# Mutating a minibinder against an Acidithiobacillus rhodanese domain-containing protein

Target sequence: MSHLIKEATCQQALAALGDRDSVVIDVRCQEEYALYGQIAGAHLIPWKLIRDDALVDNQHFHREVKNAVSNCKGGLGGFKLYFICGSGNRSCDAAECALDMLGDDGYEVYNVVGGIDEWVCSGLPTSPAALSA

Starting binder: GPRRPVTRREDPVDTLLAGRVVEAAPRVRAASSSLEDAARRLLDVLLEKIGDPEAVLQAARRHARRLAGPKEPEPAEDPLEAARQFWELLVER

Predicted complex (target, then binder):
């Protein structure tokens, strides 16, 4: 059935950054971007936020995903969403949310195996983010 | 169930620790007179959140690896060495 979350490799996610019928969504917290850098071309849409040394839900996650899809979807064919986080757990939760929101008609939803940890370990590109100096 | 890909459990402590480090880094840089001083201050930040030196060692190793990428450094053997390694990679960026 097409409404299940699928697995993708980091190489498939890299290729998706250049594909008009795909979007890569990084669901890490903003602080993780600042510390470790980001994937150029991916959309930063946090699944959780850090507030007062605790993780809280991003109440705007649903709307932000819809906006990313609207801005990126170029054609009438299928559209693919690739979710990535640190190691794959948050991105799986985020992918489930997106699948429920979008339904399975014309959308494929992927969880990127190994997350940013695998991305970096494999030597794939990130853009450094400056820490406050 | 079989709807979800098999994933490893993420440790939210790593994410919260990233928040702590990002918040503390400018203060550590401003207050420190040496690499050793900065490493000790960073270690204090990590211990305040985690509290267990062995867990700090493992968390700091993970963060250092994430900063180093494919050129993995030799793993630190104690928490202070891990904090020093982490700080060096952080300021090199």
């Amino acid at each position: 059935m097409s409404h299940l979350i699928k697995e993708a490799t980091c190489q498939q996610a890299l290729a998706a950054l250049g594909d008009r019928d795909s979007v890569v969504i990084d669901v890490r917290c903003q602080e993780e971007y600042a510390l470790y850098g980001q994937i150029a071309g991916a959309h930063l849409i946090p699944w959780k936020l850090i507030r007062d040394d605790a993780l809280v839900d991003n109440q705007h996650f649903h709307r932000e995903v819809k906006n990313a899809v609207s801005n990126c979807k170029g054609g009438l064919g299928g559209f693919k969403l690739y979710f990535i986080c640190g190691s794959g757990n948050r991105s799986c939760d985020a992918a489930e949310c997106a699948l429920d929101m979008l339904g399975d008609d014309g959308y494929e939803v992927y969880n990127v195996v190994g997350g940013i940890d695998e991305w970096v370990c494999s030597g794939l590109p990130t853009s450094p983010a400056a820490l406050s100096a | 169930g079989p709807r979800r890909p098999v994933t490893r459990r993420e440790d939210p402590v790593d994410t919260l620790l990233a928040g702590r480090v990002v918040e503390a880094a400018p203060r550590v840089r401003a207050a420190s007179s040496s690499l050793e001083d900065a490493a000790r201050r960073l270690l204090d930040v990590l211990l305040e959140k985690i509290g267990d030196p062995e867990a700090v060692l493992q968390a700091a190793r993970r963060h250092a690896r994430r900063l180093a990428g494919p050129k993995e450094p030799e793993p630190a053997e104690d928490p202070l060495e891990a904090a020093r390694q982490f700080w060096e990679l952080l300021v090199e960026r």

All structures and binding effects described here are computed predictions, not measurements.

## Aspartate in place of Arg20, tyrosine in place of Arg65, leucine in place of Gly69

In the binder's first helix, Arg20 forms a salt bridge with target Asp53, while Arg65 and Gly69 graze the target. This mutant is predicted to bind far worse, with no reliable pose. Repulsion between the aspartates may contribute.

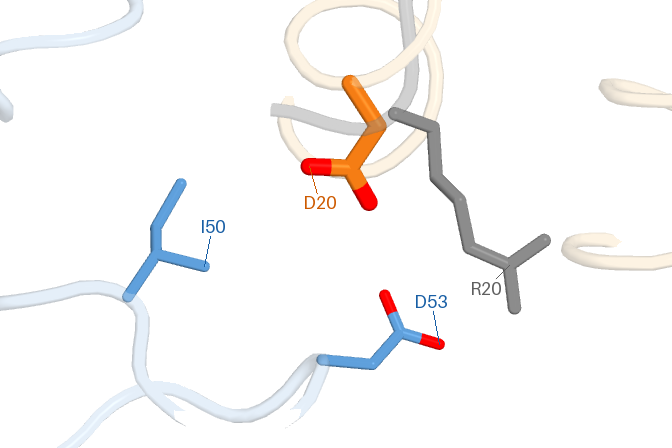
Aspartate (orange) in place of Arg20 (gray), overlaid on the earlier pose, with target Ile50 and Asp53 (blue). Each close-up shows one of several predicted models, with close polar atoms joined by dashes; the description keeps to bonds found in a majority of the models.

## Glutamate in place of Asp11

Asp11, in helix 1, has no steady target contact. Predicted affinity increases greatly, making this mutant the current lead. Glu11 forms a salt bridge with target Arg90 and a hydrogen bond to Ser87, while nearby contacts rearrange. The extra methylene probably brings the charge within reach.

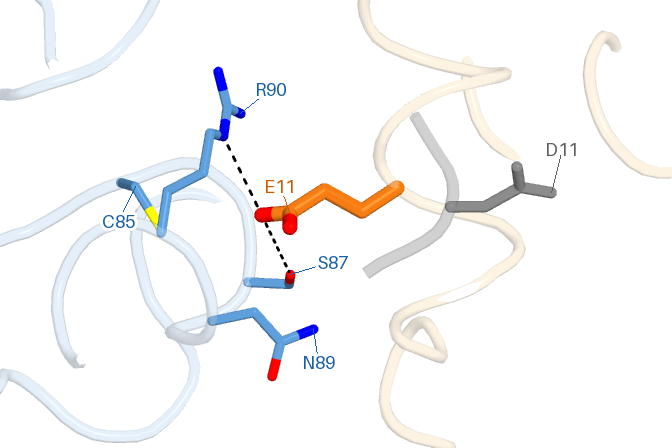
Glutamate in place of Asp11, with target Ser87 and Arg90.

## Glutamate in place of Pro12, isoleucine in place of Thr15, tyrosine in place of Ala25

Along helix 1, Thr15 touches target Cys29 and hydrogen-bonds to Glu32 and Arg90; Pro12 and Ala25 graze target Leu55 and Leu131, respectively. The mutant is predicted to bind better and becomes the current lead. Ile15 nestles against target Cys29, Ile50, Leu55 and Arg90, Glu12 against target Leu55, and Tyr25 against target Leu131 and Ser132. Together, the added hydrophobic packing plausibly outweighs the lost hydrogen bonds.

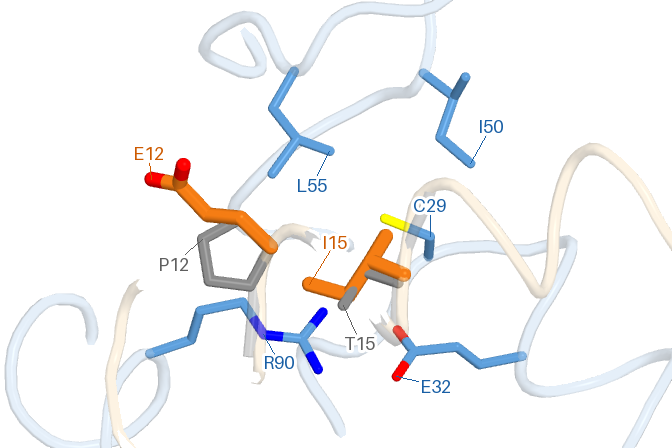
Isoleucine and glutamate in place of Thr15 and Pro12, with target Ile50 and Leu55.

## Tyrosine in place of Glu11 and Phe86, isoleucine in place of His63, methionine in place of Pro70

Glu11 pairs with target Arg90, His63 hydrogen-bonds to target Tyr36, Pro70 touches target Gly123, and Phe86 grazes target Leu35. The combination is predicted to be neutral and is set aside. Tyr11 hydrogen-bonds to target Asp117 and Met70 meets target Cys121, perhaps offsetting the lost polar contacts.

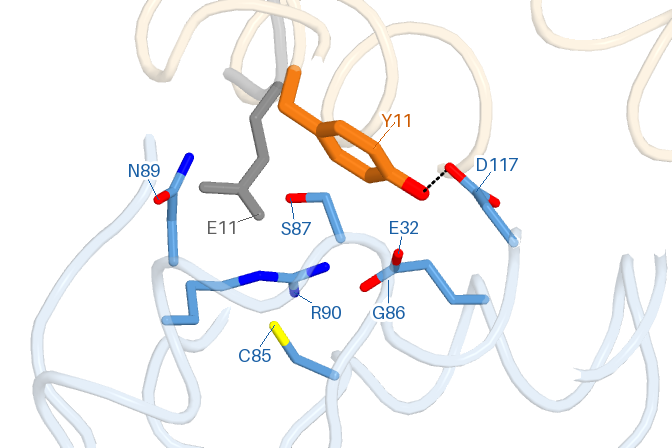
Tyrosine in place of Glu11, with target Arg90 and Asp117.

## Valine in place of Ile15

Ile15 contacts target Cys29, Ile50, Leu55 and Arg90. Predicted affinity hardly changes, so isoleucine stays. Val15 touches target Cys29, Glu32 and Ile50, suggesting that a smaller hydrophobic residue suffices.

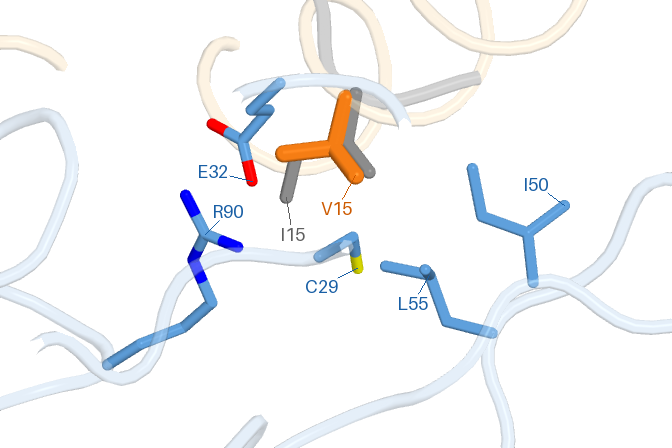
Valine in place of Ile15, with target Cys29, Glu32 and Ile50.

## Lysine in place of Arg8, valine in place of Leu16, threonine in place of Pro26

Arg8 pairs with target Asp93, Leu16 covers target Asp53 through Leu55, and Pro26 touches target Ser132. This mutant is predicted to bind about equally well and is not kept. Lys8 preserves the salt bridge, while Val16 retains only target Asp53, so some packing appears dispensable.

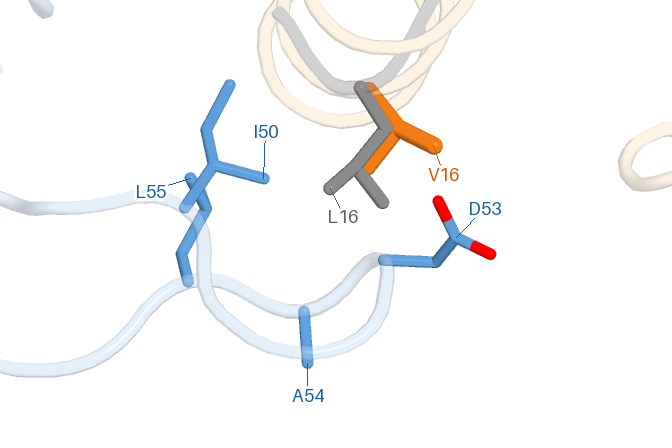
Valine in place of Leu16, with target Asp53, Ala54 and Leu55.

## Glutamate in place of Arg93

The binder's terminal Arg93 hydrogen-bonds to the backbone of target Tyr36. Reversing its charge is predicted to be neutral, and arginine stays. Glu93 finds no steady partner, implying that the bond contributes little.

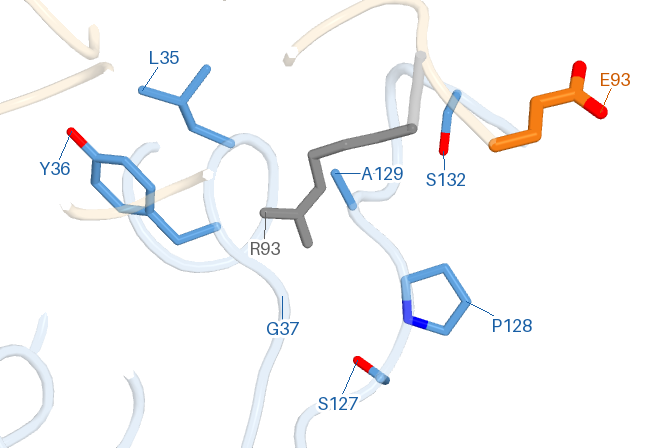
Glutamate in place of Arg93, with target Leu35 and Tyr36.

## Histidine in place of Glu11, serine in place of Leu16, alanine in place of Leu90

Glu11 pairs with target Arg90, Leu16 covers target Asp53 through Leu55, and Leu90, in helix 4, meets target Leu35. Predicted affinity decreases sharply. His11 only hydrogen-bonds to target Arg90, and both shortened residues lose their packing, so the losses probably accumulate.

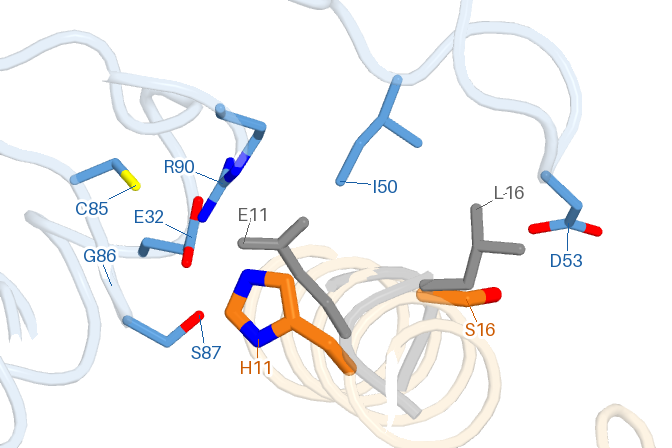
Histidine and serine in place of Glu11 and Leu16, with target Asp53 and Arg90.

## Tyrosine in place of Ala18, isoleucine in place of Leu67, leucine in place of Gly69

Ala18 skims target Glu31 and Leu35, Leu67 rests on target Tyr36, and Gly69 grazes target Val120. The set is predicted to be strongly deleterious. Tyr18 gains a hydrogen bond to target Tyr36, which Ile67 still touches, while binder Pro70 leaves target Gly123. These contacts do not readily explain the drop.

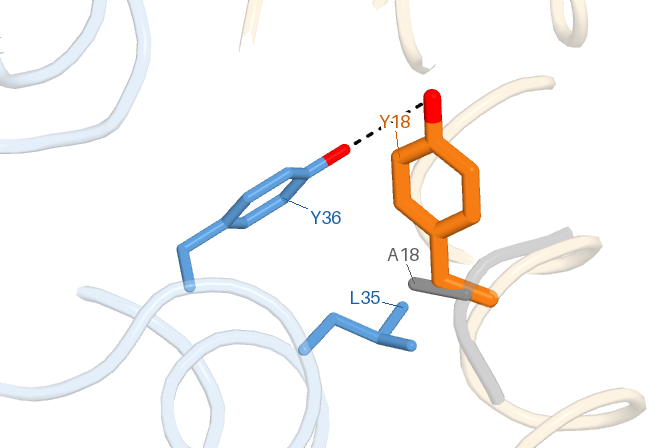
Tyrosine in place of Ala18, with target Leu35 and Tyr36.

## Leucine in place of Glu11, asparagine in place of Tyr25, methionine in place of Arg66

Glu11 and helix 3's Arg66 form salt bridges with target Arg90 and Asp117, respectively; Tyr25 covers target Leu131. The mutant is predicted to bind much worse and cannot be placed reliably. Removing both charge pairs is a plausible cause.

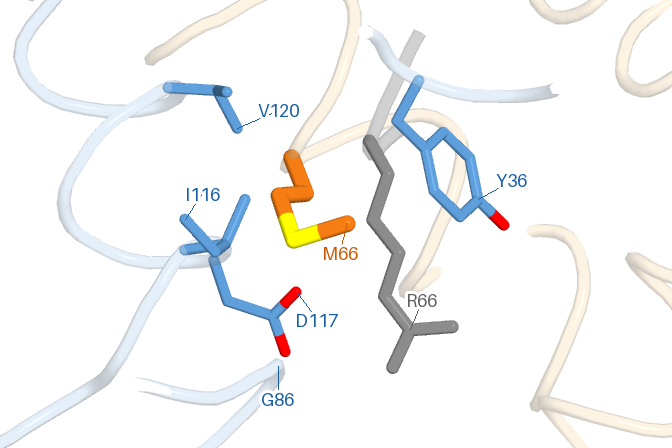
Methionine in place of Arg66, overlaid on the earlier pose, with target Tyr36 and Asp117.

## Aspartate in place of Glu11, glycine in place of Glu12, leucine in place of Val22

Glu11 pairs with target Arg90, Glu12 touches target Leu55, and Val22 fits among target Glu31, Ala34, Leu35 and Leu131. Predicted affinity decreases steeply. Asp11 trades the salt bridge for a hydrogen bond to target Asn89, and Leu22 loses both target leucines. Glycine may also loosen helix 1.

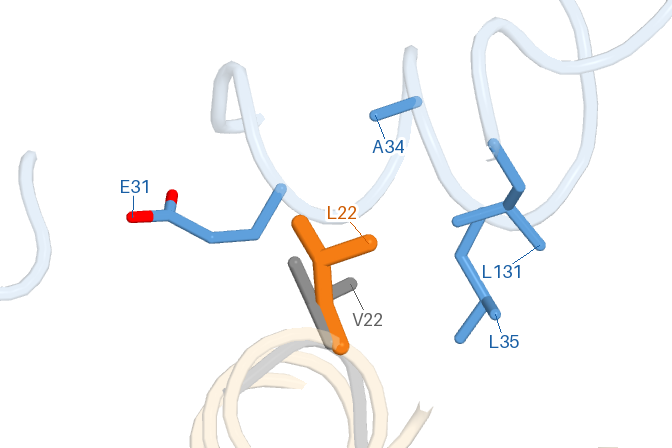
Leucine in place of Val22, with target Ala34 and Leu35.

## Tyrosine in place of Arg20, glutamate in place of Arg27, glycine in place of Pro70, arginine in place of Glu92

Arg20 pairs with target Asp53 and loop residue Pro70 touches target Gly123; the other two lack steady contacts. The combination is predicted to be beneficial and becomes the current lead. Tyr20 lies against target Asp53, Gly70 grazes target Cys121, and binder Leu90 regains target Leu131. Better packing may help, but no single mutation can be credited.

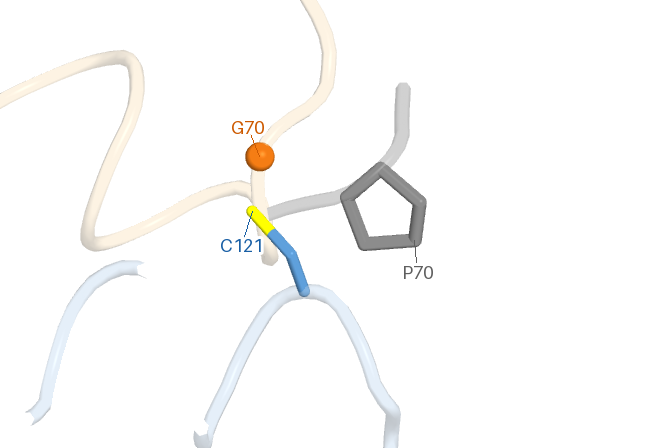
Glycine in place of Pro70, with target Cys121 and the old binder overlaid on the new pose.

## Leucine in place of Ile15, serine in place of Gly69, glutamate in place of Leu90

Ile15 contacts target Ile50, Leu55 and Arg90, Gly69 skims target Val120, and Leu90 spans target Leu35 and Leu131. This mutant is predicted to bind far worse. Leu15 swaps target Ile50 for Glu32, and Glu90 loses the leucine packing, probably because a charge suits that nonpolar patch poorly.

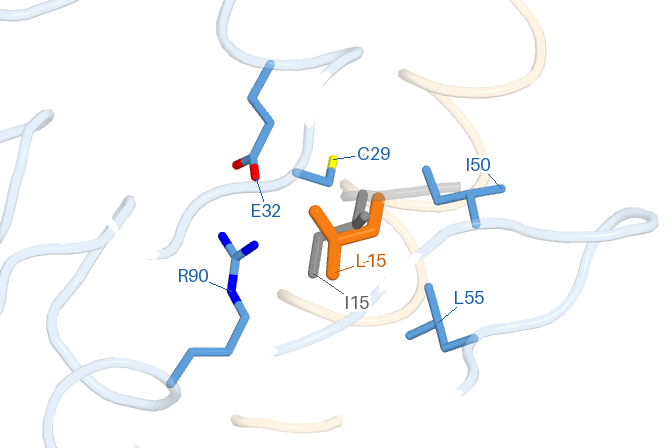
Leucine in place of Ile15, with target Glu32 and Ile50.

## Leucine in place of Ile15 alone

Ile15 again starts against target Ile50, Leu55 and Arg90. Alone, the mutation is predicted to be neutral, and isoleucine stays. Leu15 makes the same swap, which implicates binder Glu90, Ser69 or the combination in the preceding loss.

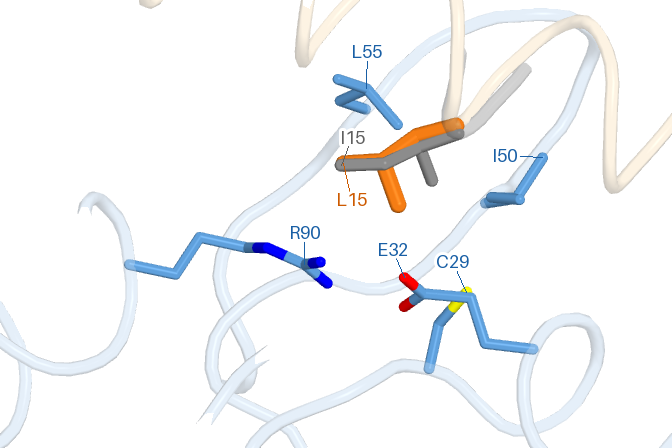
Leucine in place of Ile15, with target Leu55 and Arg90.

## Serine in place of Val22, glutamine in place of Lys49, lysine in place of Arg65, phenylalanine in place of Leu90

Val22 and Leu90 share target Leu35, helix 2's Lys49 pairs with target Asp53, and Arg65 grazes target Cys121. Predicted affinity decreases greatly. Phe90 preserves its packing, but Ser22 keeps only target Glu31 and Gln49 loses the salt bridge, making those two the likelier causes.

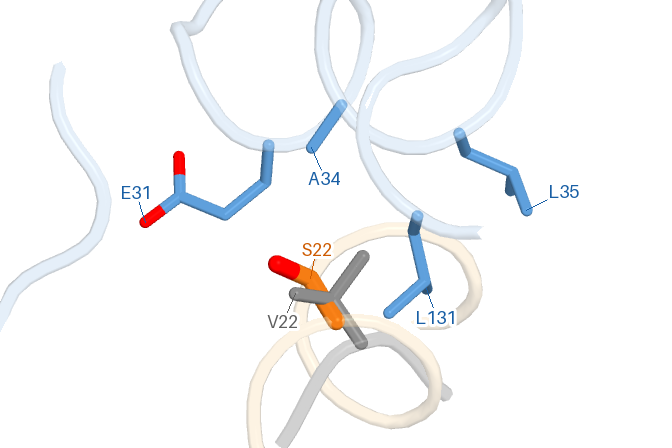
Serine in place of Val22, with target Glu31, Ala34 and Leu35.

## Asparagine in place of Gly19, tyrosine in place of Val22, leucine in place of Tyr25, phenylalanine in place of Leu67

Gly19 skims target Glu31 and Ile50; the others touch target Leu35, Leu131 and Tyr36, respectively. Together the mutations are predicted to be highly deleterious. Asn19 gains packing, but Tyr22 loses target Leu35 and binder Leu16 loses target Ala54 and Leu55. Added bulk may displace helix 1.

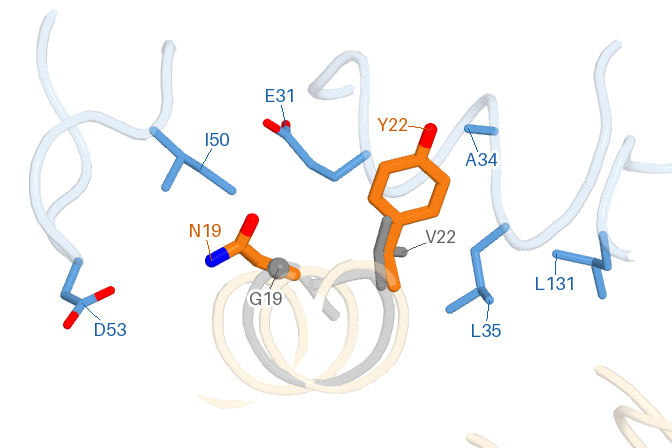
Tyrosine and asparagine in place of Val22 and Gly19, with target Glu31, Leu35 and Ile50.

## Tyrosine in place of Glu11, glutamine in place of Ile15, glutamate in place of Gly19, phenylalanine in place of Tyr25

These helix 1 residues face target Arg90, Leu55, Glu31 and Leu131, respectively. The mutant is predicted to bind much worse, and no dependable pose emerges. Polar Gln15 may suit its hydrophobic site poorly, and Glu19 may repel target Glu31.

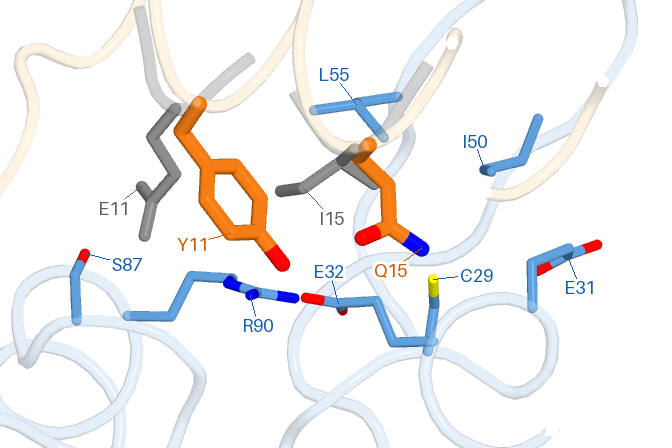
Glutamine and tyrosine in place of Ile15 and Glu11, overlaid on the earlier pose, with target Leu55 and Arg90.

## Valine in place of Gly69

Loop residue Gly69 brushes target Val120 and Cys121. Predicted affinity is essentially unchanged, so glycine stays. Val69 settles against target Val120, apparently with little net benefit.

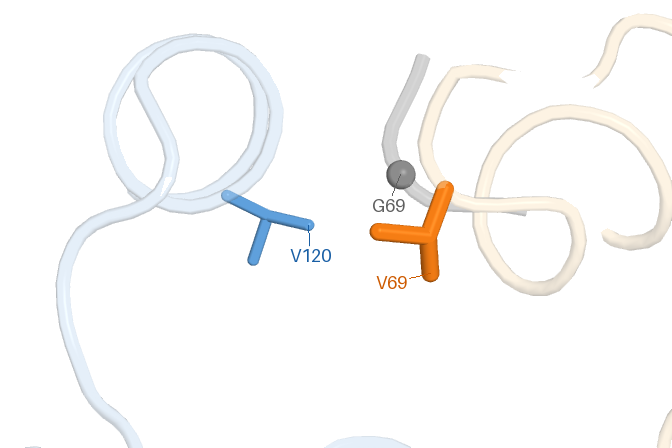
Valine in place of Gly69, with target Val120.

## What this target wants from a binder

The best design, predicted to bind far better than the start, carries Glu11, Glu12, Ile15, Tyr20, Tyr25, Glu27, Gly70 and Arg92.

Final binder: GPRRPVTRREEEVDILLAGYVVEAYPEVRAASSSLEDAARRLLDVLLEKIGDPEAVLQAARRHARRLAGGKEPEPAEDPLEAARQFWELLVRR

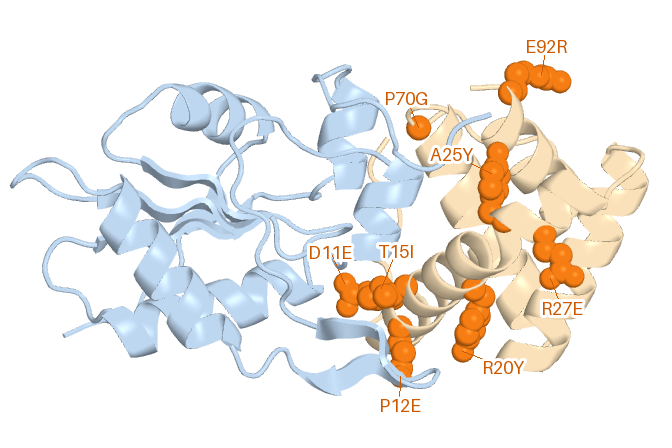
The final complex, with the target pale blue, the binder pale orange and the changed side chains as orange spheres.

The predictions favor an interface built on binder helix 1. The clearest preference is glutamate over aspartate at position 11, reaching target Arg90. Position 15 accepts isoleucine, valine or leucine near target Ile50 and Leu55.

Evidence from combined mutations is less certain. It favors valine at binder position 22, hydrophobic or aromatic side chains at 16, 25 and 90, and positive charges at 49 and 66 facing target Asp53 and Asp117. It argues against bulk at binder positions 18, 19 and 22, and against acidic residues at 20 and 90.